Designing a nanobody against a helical face of a STAS/SEC14 domain

The site poses a problem of mixed chemistry: its helices set nonpolar side chains among glutamates and amides, so a binder has to cover greasy surface while accommodating polar groups that would otherwise face water. The target is a STAS/SEC14 domain-containing protein from Candidatus Lambdaproteobacteria bacterium RIFOXYD2_FULL_50_16, and the binder is a 112-residue nanobody. All structures and binding effects here are computed predictions, not experimental measurements.

Target sequence: MYKLEVHKHEKLVVAEYASSVTMAEVIEVTQKMITHPDYNPSLDGVSDYRNGNILFSVQEITAFADEASKNKIAAGRWCMLVSRPQETALLAIFKEHVKAQHPIELFCTLKAASEYLGKDLSKYLPLD

Starting nanobody: EVQLVESGGGLVQAGGSLRLSCVASGINSGIVPVAWYRQPPGNERDWVATILNTLTFYADSVKGRFTVSRDNAKNTLYLQMNSLEPEDTATYYCWDFRQKIWGQGTLVTVSS

Computed backbone of the complex, before any changes:
């Protein structure tokens, strides 16, 4: 389950995941983002996994990263919000895998992610 | 200028099979489509299947009946559809990470 918002005025993409999070959902979110009339690669972004149970493997997210990097779908500042140790460890491995092509940061709090982006994420996402 | 062209749709009896193709054309060789979507009449577009490298993923409604594959040398994505049901009636679209506008797709109609 997910919610995707593209905020043209704020230059921000917000992807919020809940319940079970599959690779199919990540691909669907990516497809809807890229085809959104207000999207361009310069937008910043946040992927919020705090309330999502990640069901995809390191192999799956790595294969996704390889395909997405070939197409340069994003160039802005991106971060991931995490709260649970298992999801944090998985996404930290992903971050290290892709850091040469697309630097992504992980944060455990909405405040830290907001400071990184220079944008108030509490307008769009639930508080910790 | 990359274009994705879907083909292979048509009318088929329930229980039948069809094979869809999606060809990427243009200068960017080596980049091939990764996913199939479908839009049933009067409904939203739904995800069907994805291939990332050698990993394949399917919607629950098609698992075991549909097979996604790709030929990177031909920039072609395939969808083998077996045991077709009337609920599979839809316009089928392929997708890659570069595509911002959906094409016309290919219509599959499954009759009882």
């Amino acid at each position: 389950m997910y919610k995707l918002e593209v905020h043209k005025h704020e230059k921000l993409v917000v992807a919020e995941y809940a319940s079970s999070v599959t690779m199919a959902e990540v691909i669907e979110v990516t497809q809807k983002m890229i085809t959104h009339p207000d999207y361009n690669p310069s937008l910043d972004g946040v992927s919020d996994y705090r309330n999502g149970n990640i069901l995809f493997s390191v192999q799956e997210i790595t294969a996704f990263a390889d395909e997405a990097s070939k197409n340069k779908i994003a160039a802005g500042r991106w971060c991931m919000l995490v709260s649970r140790p298992q999801e944090t460890a998985l996404l930290a491995i992903f971050k290290e895998h892709v850091k040469a092509q697309h630097p992504i940061e992980l944060f455990c709090t909405l405040k830290a992610a907001s400071e990184y982006l220079g944008k108030d994420l509490s307008k769009y996402l639930p508080l910790d | 200028e990359v274009q994705l062209v879907e083909s292979g749709g048509g009318l088929v009896q329930a229980g039948g099979s069809l094979r869809l193709s999606c060809v990427a054309s243009g200068i960017n060789s080596g980049i091939v489509p990764v996913a199939w979507y479908r839009q049933p009449p009067g409904n939203e577009r739904d995800w069907v299947a994805t291939i990332l490298n050698t990993l394949t993923f399917y919607a629950d409604s098609v698992k075991g009946r549909f097979t996604v594959s790709r030929d990177n040398a031909k920039n072609t994505l395939y969808l083998q559809m077996n045991s077709l049901e009337p609920e599979d009636t839809a316009t089928y679209y392929c997708w890659d990470f570069r595509q911002k506008i959906w094409g016309q797709g290919t219509l599959v109609t499954v009759s009882s």

Numbering runs sequentially along each chain, with no antibody scheme. At the start, the binder's CDR2 lays Leu52 against the target's Met23, Ile27, Ala63, Phe64 and Glu67, while CDR3 contributes the rings of Trp95 and Phe97. The framework joins in, with Arg70 forming a salt bridge to target Glu67. Each mutant is made from the running best, initially this nanobody, and compared with it.

1. Asn28Gly + Leu52Ile + Phe57Tyr ranks lower. In CDR2, Tyr57 adds a hydrogen bond to target Glu60, but the beta-branched Ile52 loses leucine's contacts with target Met23 and Phe64. Position 28 in CDR1 makes no steady contact either way, though glycine could loosen the loop.

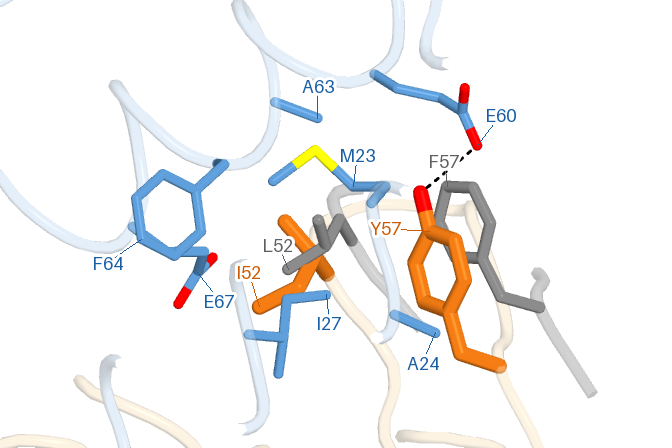
Leu52Ile + Phe57Tyr near target Met23, Glu60 and Phe64, with old side chains gray, new ones orange and target residues blue. Each close-up shows one of several predicted models, with close polar atoms joined by dashes; some don't hold up in repeat predictions, and the text doesn't count them.

2. Leu52Phe + Phe97Tyr + Arg98Tyr is predicted to bind far worse. Binder Phe97 had nestled among target Ile27, Phe64, Ala68 and Ile73, with neighbouring Arg98 against target Asn71. The mutant has no reliable pose, so crowding by the larger side chains at 52 and 97 is only a guess.

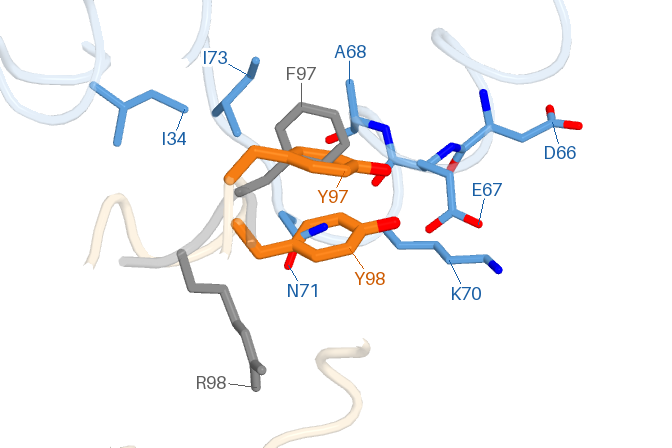
Phe97Tyr + Arg98Tyr overlaid on the earlier pose, near target Glu67, Asn71 and Ile73.

3. With Asn53Glu + Trp95Glu + Phe97His, the design ranks far lower. It cannot be placed with confidence. Binder Trp95 had covered target Thr30, Gln31 and Ile34, and Asn53 had met target Ala63. Giving up nonpolar surface while bringing carboxylates to an acidic face plausibly hurts.

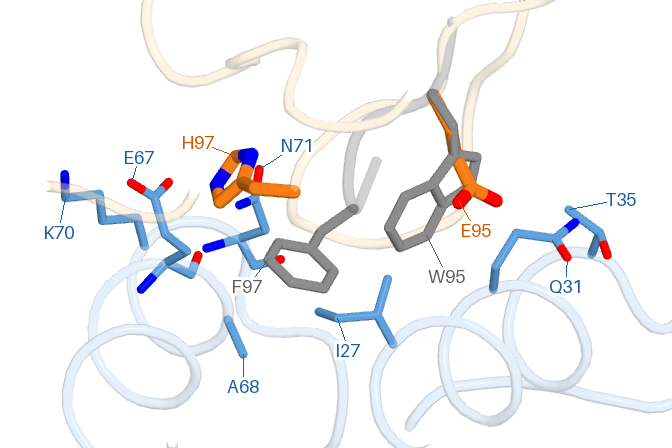
Phe97His + Trp95Glu on the earlier pose, beside target Ile27, Gln31 and Glu67.

4. Pro33Tyr + Asn53Gly + Phe57Tyr also ranks far lower. No clear pose emerges, and the old contacts hardly explain why: binder Pro33 had no steady partner, and Asn53 rested only on target Ala63. Removing a proline and adding a glycine may unsettle the loops.

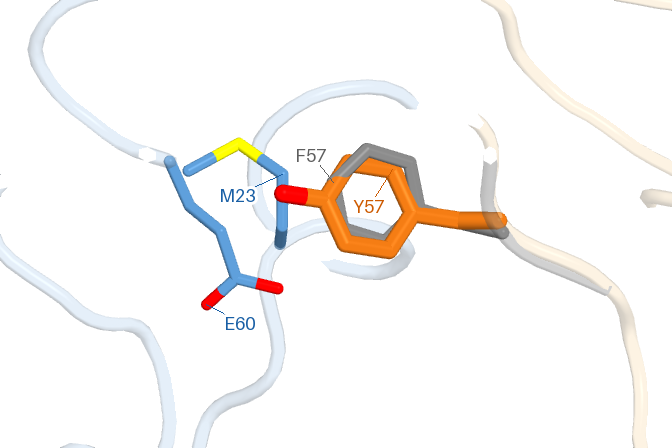
Phe57Tyr on the earlier pose, with target Met23 and Glu60.

5. Predicted binding is far worse for Leu55Met + Phe97Ser + Arg98Glu. Binder Leu55 had leaned on target Gln59 and Glu60, and the new arrangement is uncertain. Losing the ring at 97 while reversing the adjacent charge may be too much together.

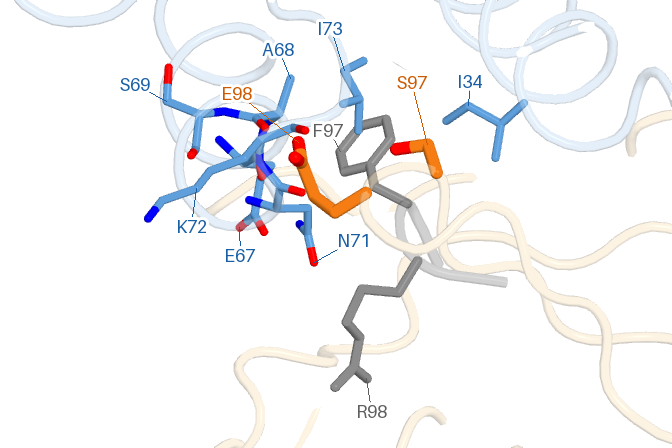
Phe97Ser + Arg98Glu superposed on the earlier pose, near target Glu67, Asn71 and Ile73.

6. Asn53Thr + Leu55Phe + Trp95Tyr ranks lower. The nanobody docks differently: Phe55 occupies the target patch around Phe64, Ala68 and Ile73 that binder Phe97 had covered, Thr53 hydrogen-bonds to target Gln31, and Tyr95 only grazes target Ala24. The new contacts apparently do not repay those given up.

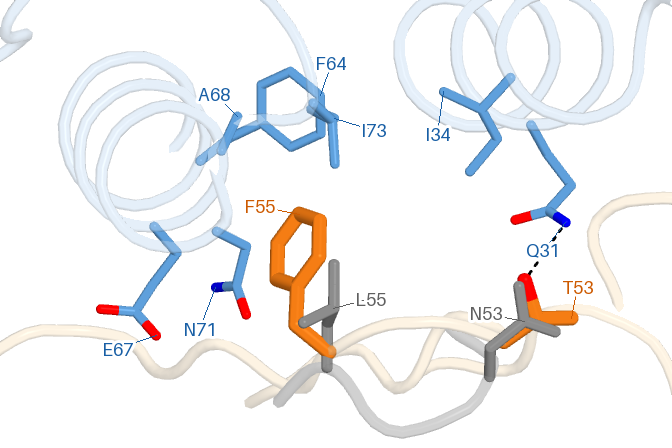
Leu55Phe + Asn53Thr near target Gln31, Phe64 and Ile73, with the old binder laid onto the new pose.

7. Leu52Ser + Leu55Val + Phe57Tyr is predicted to bind far worse. Its placement is unresolved. Both CDR2 leucines become shorter, which probably withdraws nonpolar cover from the target helix running from Gln59 to Glu67.

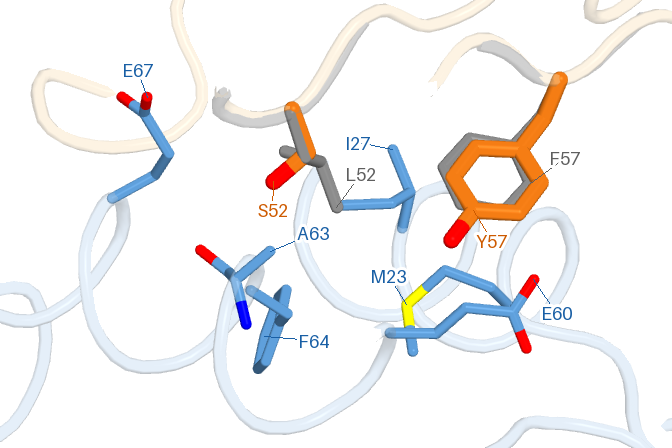
Leu52Ser + Phe57Tyr on the earlier pose, facing target Met23, Ile27, Glu60 and Phe64.

8. For Ile31Trp + Leu52Val + Phe57Tyr, the ranking is far lower. Binder Ile31, in CDR1, had merely brushed target Lys70 and Asn71. Tryptophan may be too bulky there and valine too short at 52, but there is no dependable pose to check.

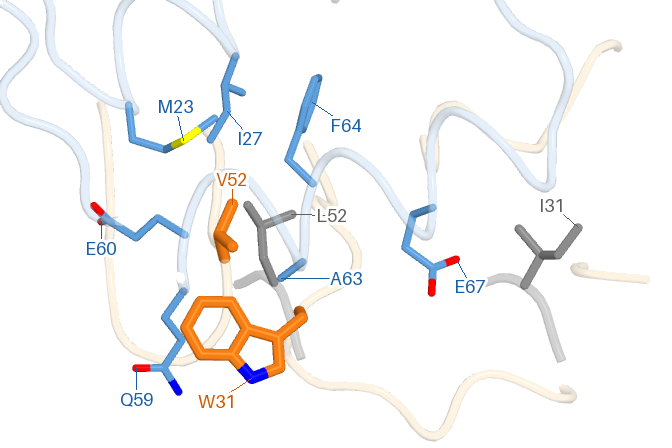
Leu52Val + Ile31Trp, with target Met23, Ile27, Ala63 and Phe64.

9. Thr50Ser + Leu52Glu + Phe57Tyr ranks far below the running best. Binder Thr50 and Leu52 had both touched target Ile27. The mutant finds no convincing pose, perhaps because a carboxylate at 52 would be partly buried close to target Glu67.

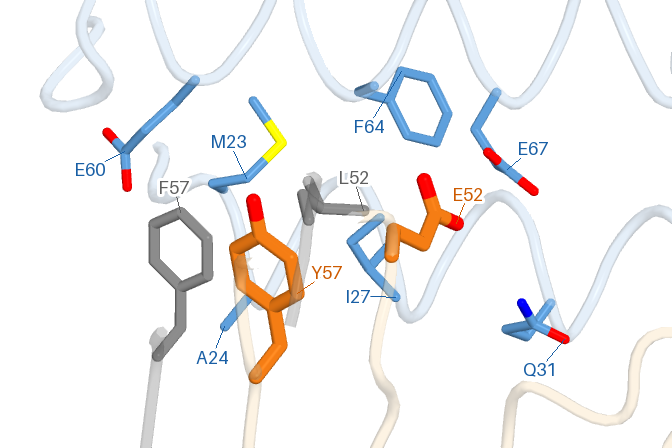
Leu52Glu + Phe57Tyr, with target Ile27, Glu60, Phe64 and Glu67.

10. Ile31Val + Leu52Arg + Asn53Gly is likewise predicted to bind far worse. Arginine could in principle pair with target Glu67, yet no trustworthy pose appears. The largely nonpolar patch beneath binder position 52 may disfavor either charge, although the accompanying mutations cloud that reading.

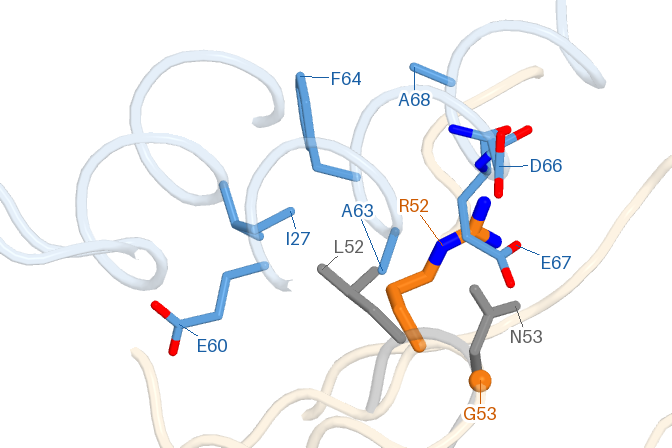
Leu52Arg + Asn53Gly overlaid on the earlier pose, near target Ala63, Phe64 and Glu67.

11. Leu52Ile + Phe57Tyr + Phe97Asn ranks higher and becomes the running best. Asn97 trades phenylalanine's broad footprint for target Ile34 and Asn71, and the pose shifts. Ile52 leaves target Met23, while Tyr57 lies across target Met23, Ala24 and Ile27 and hydrogen-bonds to Glu60. In the framework, Tyr37 gains a hydrogen bond to the backbone of target Gln31, and Trp47 reaches target Ile27 and Glu28. The Arg70 salt bridge goes, and binder Trp95 and Trp102 leave target Gln31. Mutant 1 shares both CDR2 mutations, which suggests that Asn97 permits the reseating, but it also carries Asn28Gly, so the comparison is imperfect.

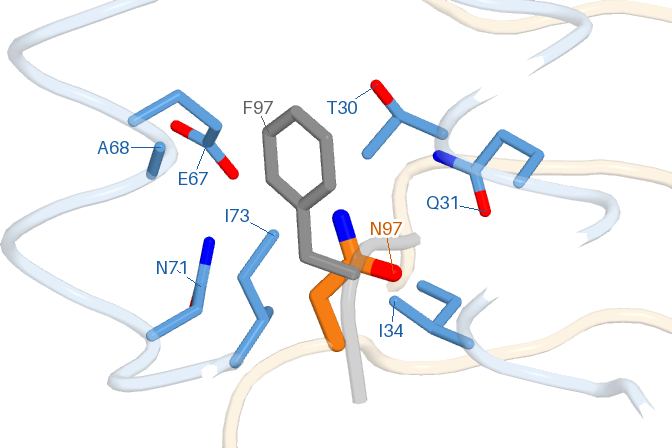
Phe97Asn among target Gln31, Ile34, Asn71 and Ile73.

12. Asn53Arg + Leu55Val + Arg98Pro is predicted to bind worse than the new running best. Arg53 gains a salt bridge to target Asp66 and Pro98 settles against target Asn71, but Val55 loses leucine's contact with target Glu60. That loss, or proline's constraint on CDR3, may outweigh the gains.

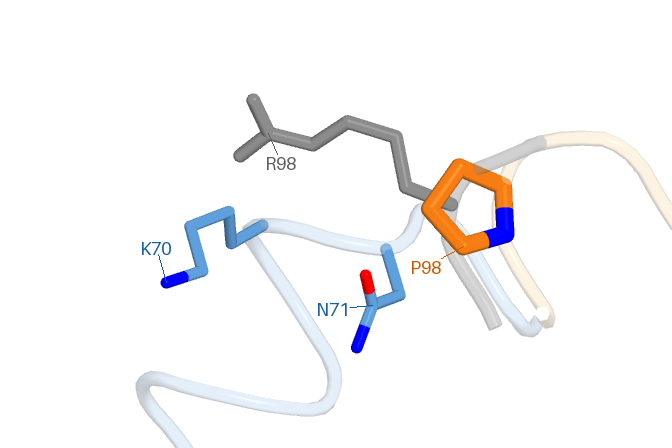
Arg98Pro beside target Lys70 and Asn71.

13. Val34Thr + Arg98Lys + Gln99Asn ranks about level and is not kept. Binder position 34 still skims target Glu67, Lys98 skims target Asn71, and 99 remains without a steady partner. These conservative changes at the rim seem to matter little, even though Ile52 slips off target Ile27.

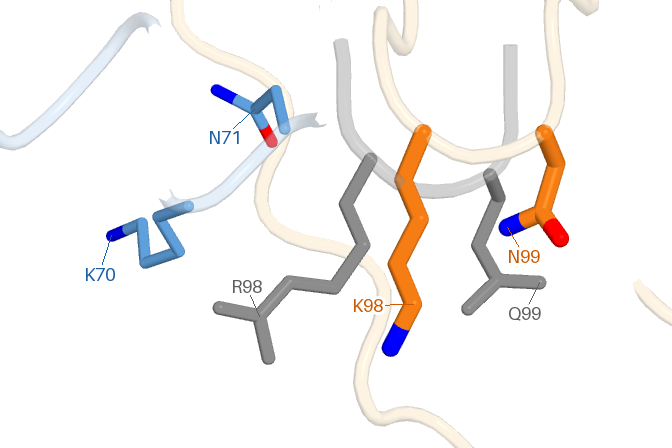
Arg98Lys + Gln99Asn, with target Lys70 and Asn71.

14. Tyr57Leu + Trp95Val + Arg98Asp ranks far lower. In a different pose, Leu57 sits on target Ala63, Phe64 and Glu67, with no hydroxyl to offer Glu60. Val95 loses tryptophan's hold on target Ile34 and Thr35, and Asp98 just reaches target Thr22. The two aromatics may have helped fix the earlier orientation.

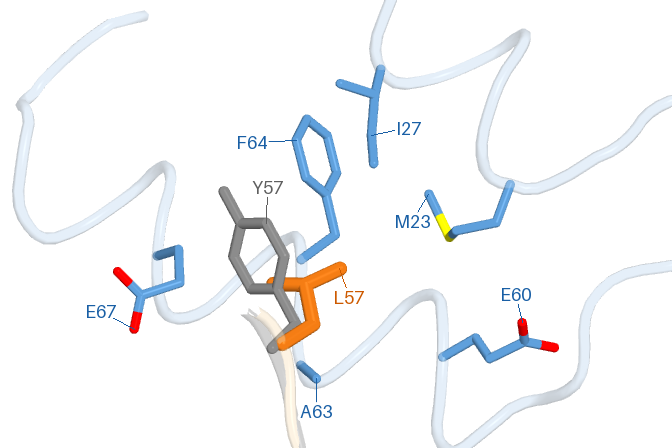
Tyr57Leu near target Met23, Glu60 and Phe64, with the old binder laid onto the new pose.

15. Ala35Leu + Tyr58Phe + Arg98Asn is predicted to bind better, and all three mutations are carried forward. Leu35 in CDR1 presses against target Gln31, which alanine scarcely reached, and Asn98 meets target Asn71 more fully than arginine did. Phe58, like the tyrosine, only brushes target Ala24. Asn97 gains a hydrogen bond to target Gln31, while Ile52 loses target Ile27 and Glu67. A closer fit around the two target amides is a likely explanation, though no single mutation can be credited.

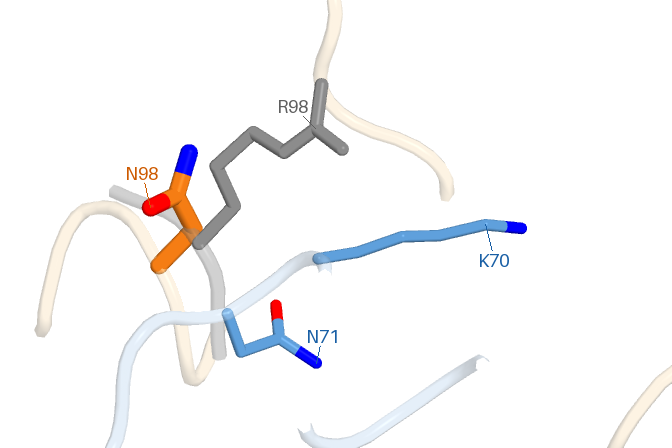
Arg98Asn next to target Lys70 and Asn71.

16. With Val34Thr + Ile52Arg + Asn97Tyr, predicted binding is far worse. The pose becomes uncertain. Val34Thr was tolerated in mutant 13, so suspicion falls on putting a charge where Ile52 met target Ala63, and a large ring where Asn97 bridged target Gln31 and Asn71.

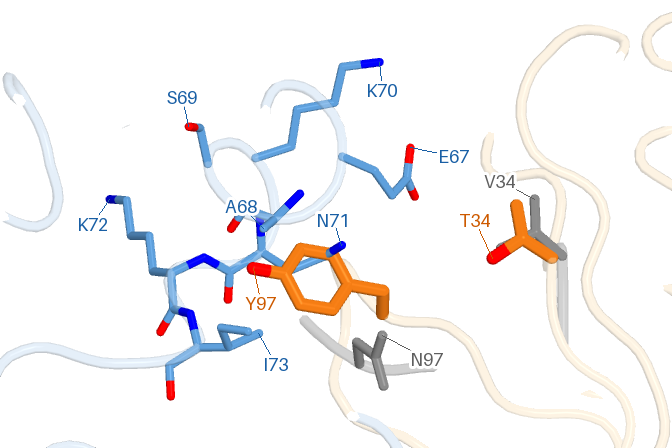
Asn97Tyr + Val34Thr on the earlier pose, near target Glu67, Asn71 and Ile73.

17. Leu55His + Asn97Lys + Asn98Ile ranks far lower. The binder reorients, with Lys97 hydrogen-bonding to the backbone of target Ile34 and His36, Ile98 lying on target Ile34 and Ile73, and His55 grazing target Glu28. These seem poor substitutes for the former contacts with target Gln31, Asn71 and Glu60.

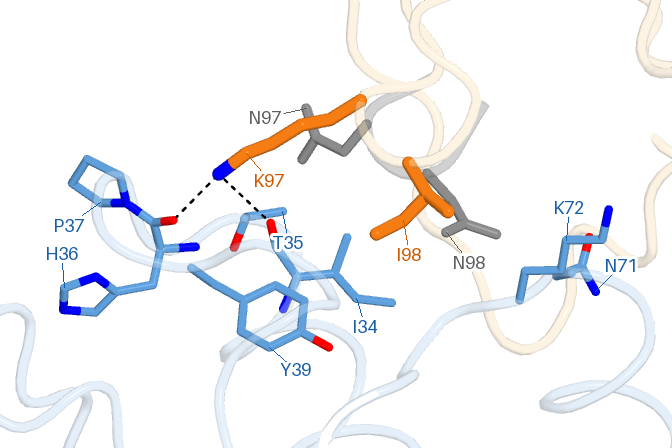
Asn97Lys + Asn98Ile near target Ile34, His36 and Asn71, with the old binder laid onto the new pose.

18. Val32Asp + Leu35Ala + Ile52Leu is predicted to bind far worse. Leu52 regains target Ile27, Phe64 and Glu67, and the backbone of Asn98 hydrogen-bonds to target Asn71. However, Ala35 hardly reaches target Gln31, and Asn97 loses its hydrogen bond there. Asp32, replacing a CDR1 valine with no steady contact, pairs with target Lys70 but lies close to Glu67. Repulsion and a looser fit around target Gln31 probably outweigh the added packing.

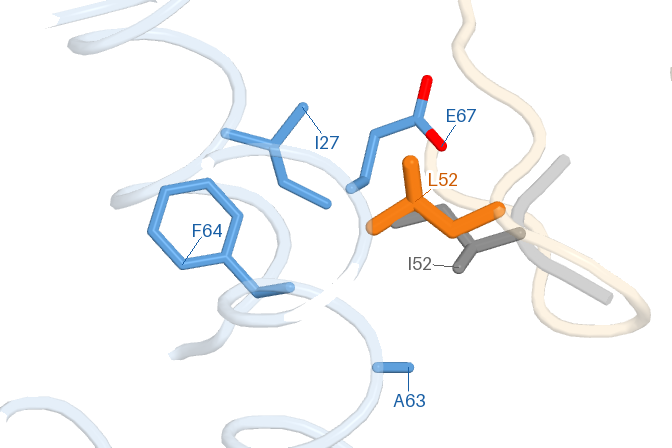
Ile52Leu facing target Ile27, Ala63, Phe64 and Glu67.

The best design overall is mutant 15, which differs from the start by Ala35Leu + Leu52Ile + Phe57Tyr + Tyr58Phe + Phe97Asn + Arg98Asn. It ranks far higher than the starting nanobody, and its interface is predicted with confidence.

Final sequence: EVQLVESGGGLVQAGGSLRLSCVASGINSGIVPVLWYRQPPGNERDWVATIINTLTYFADSVKGRFTVSRDNAKNTLYLQMNSLEPEDTATYYCWDNNQKIWGQGTLVTVSS

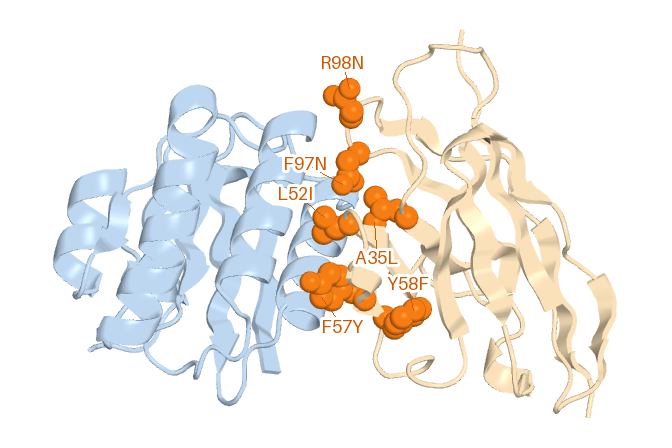
The whole final complex, with the target pale blue, the binder pale orange and the side chains that differ from the start as orange spheres.

The predictions favor a binder that lays aromatic side chains along the target helix from Met23 to Thr35 and gives nearby polar groups neutral partners. Framework Tyr37, Trp47 and Trp102 supply much of that cover, along with Trp95 in CDR3. Tyrosine suits binder position 57 in this pose, offering its ring to target Met23, Ala24 and Ile27 and its hydroxyl to Glu60. Target Gln31 is a hub, enclosed by binder Leu35 and Trp47 and hydrogen-bonded by Tyr37 and Asn97. Small amides at binder positions 97 and 98 fit against target Asn71, while the aliphatic Ile52 and Leu55 rest on target Ala63 and Glu60.

The predictions disfavor combinations that put a charged or small residue at binder position 52, replace Trp95 or Leu55, or bring a carboxylate near target Glu67, and an added salt bridge is no guarantee of a higher rank. Because the mutations come in groups, these preferences are best treated as a set that works together in the modelled pose.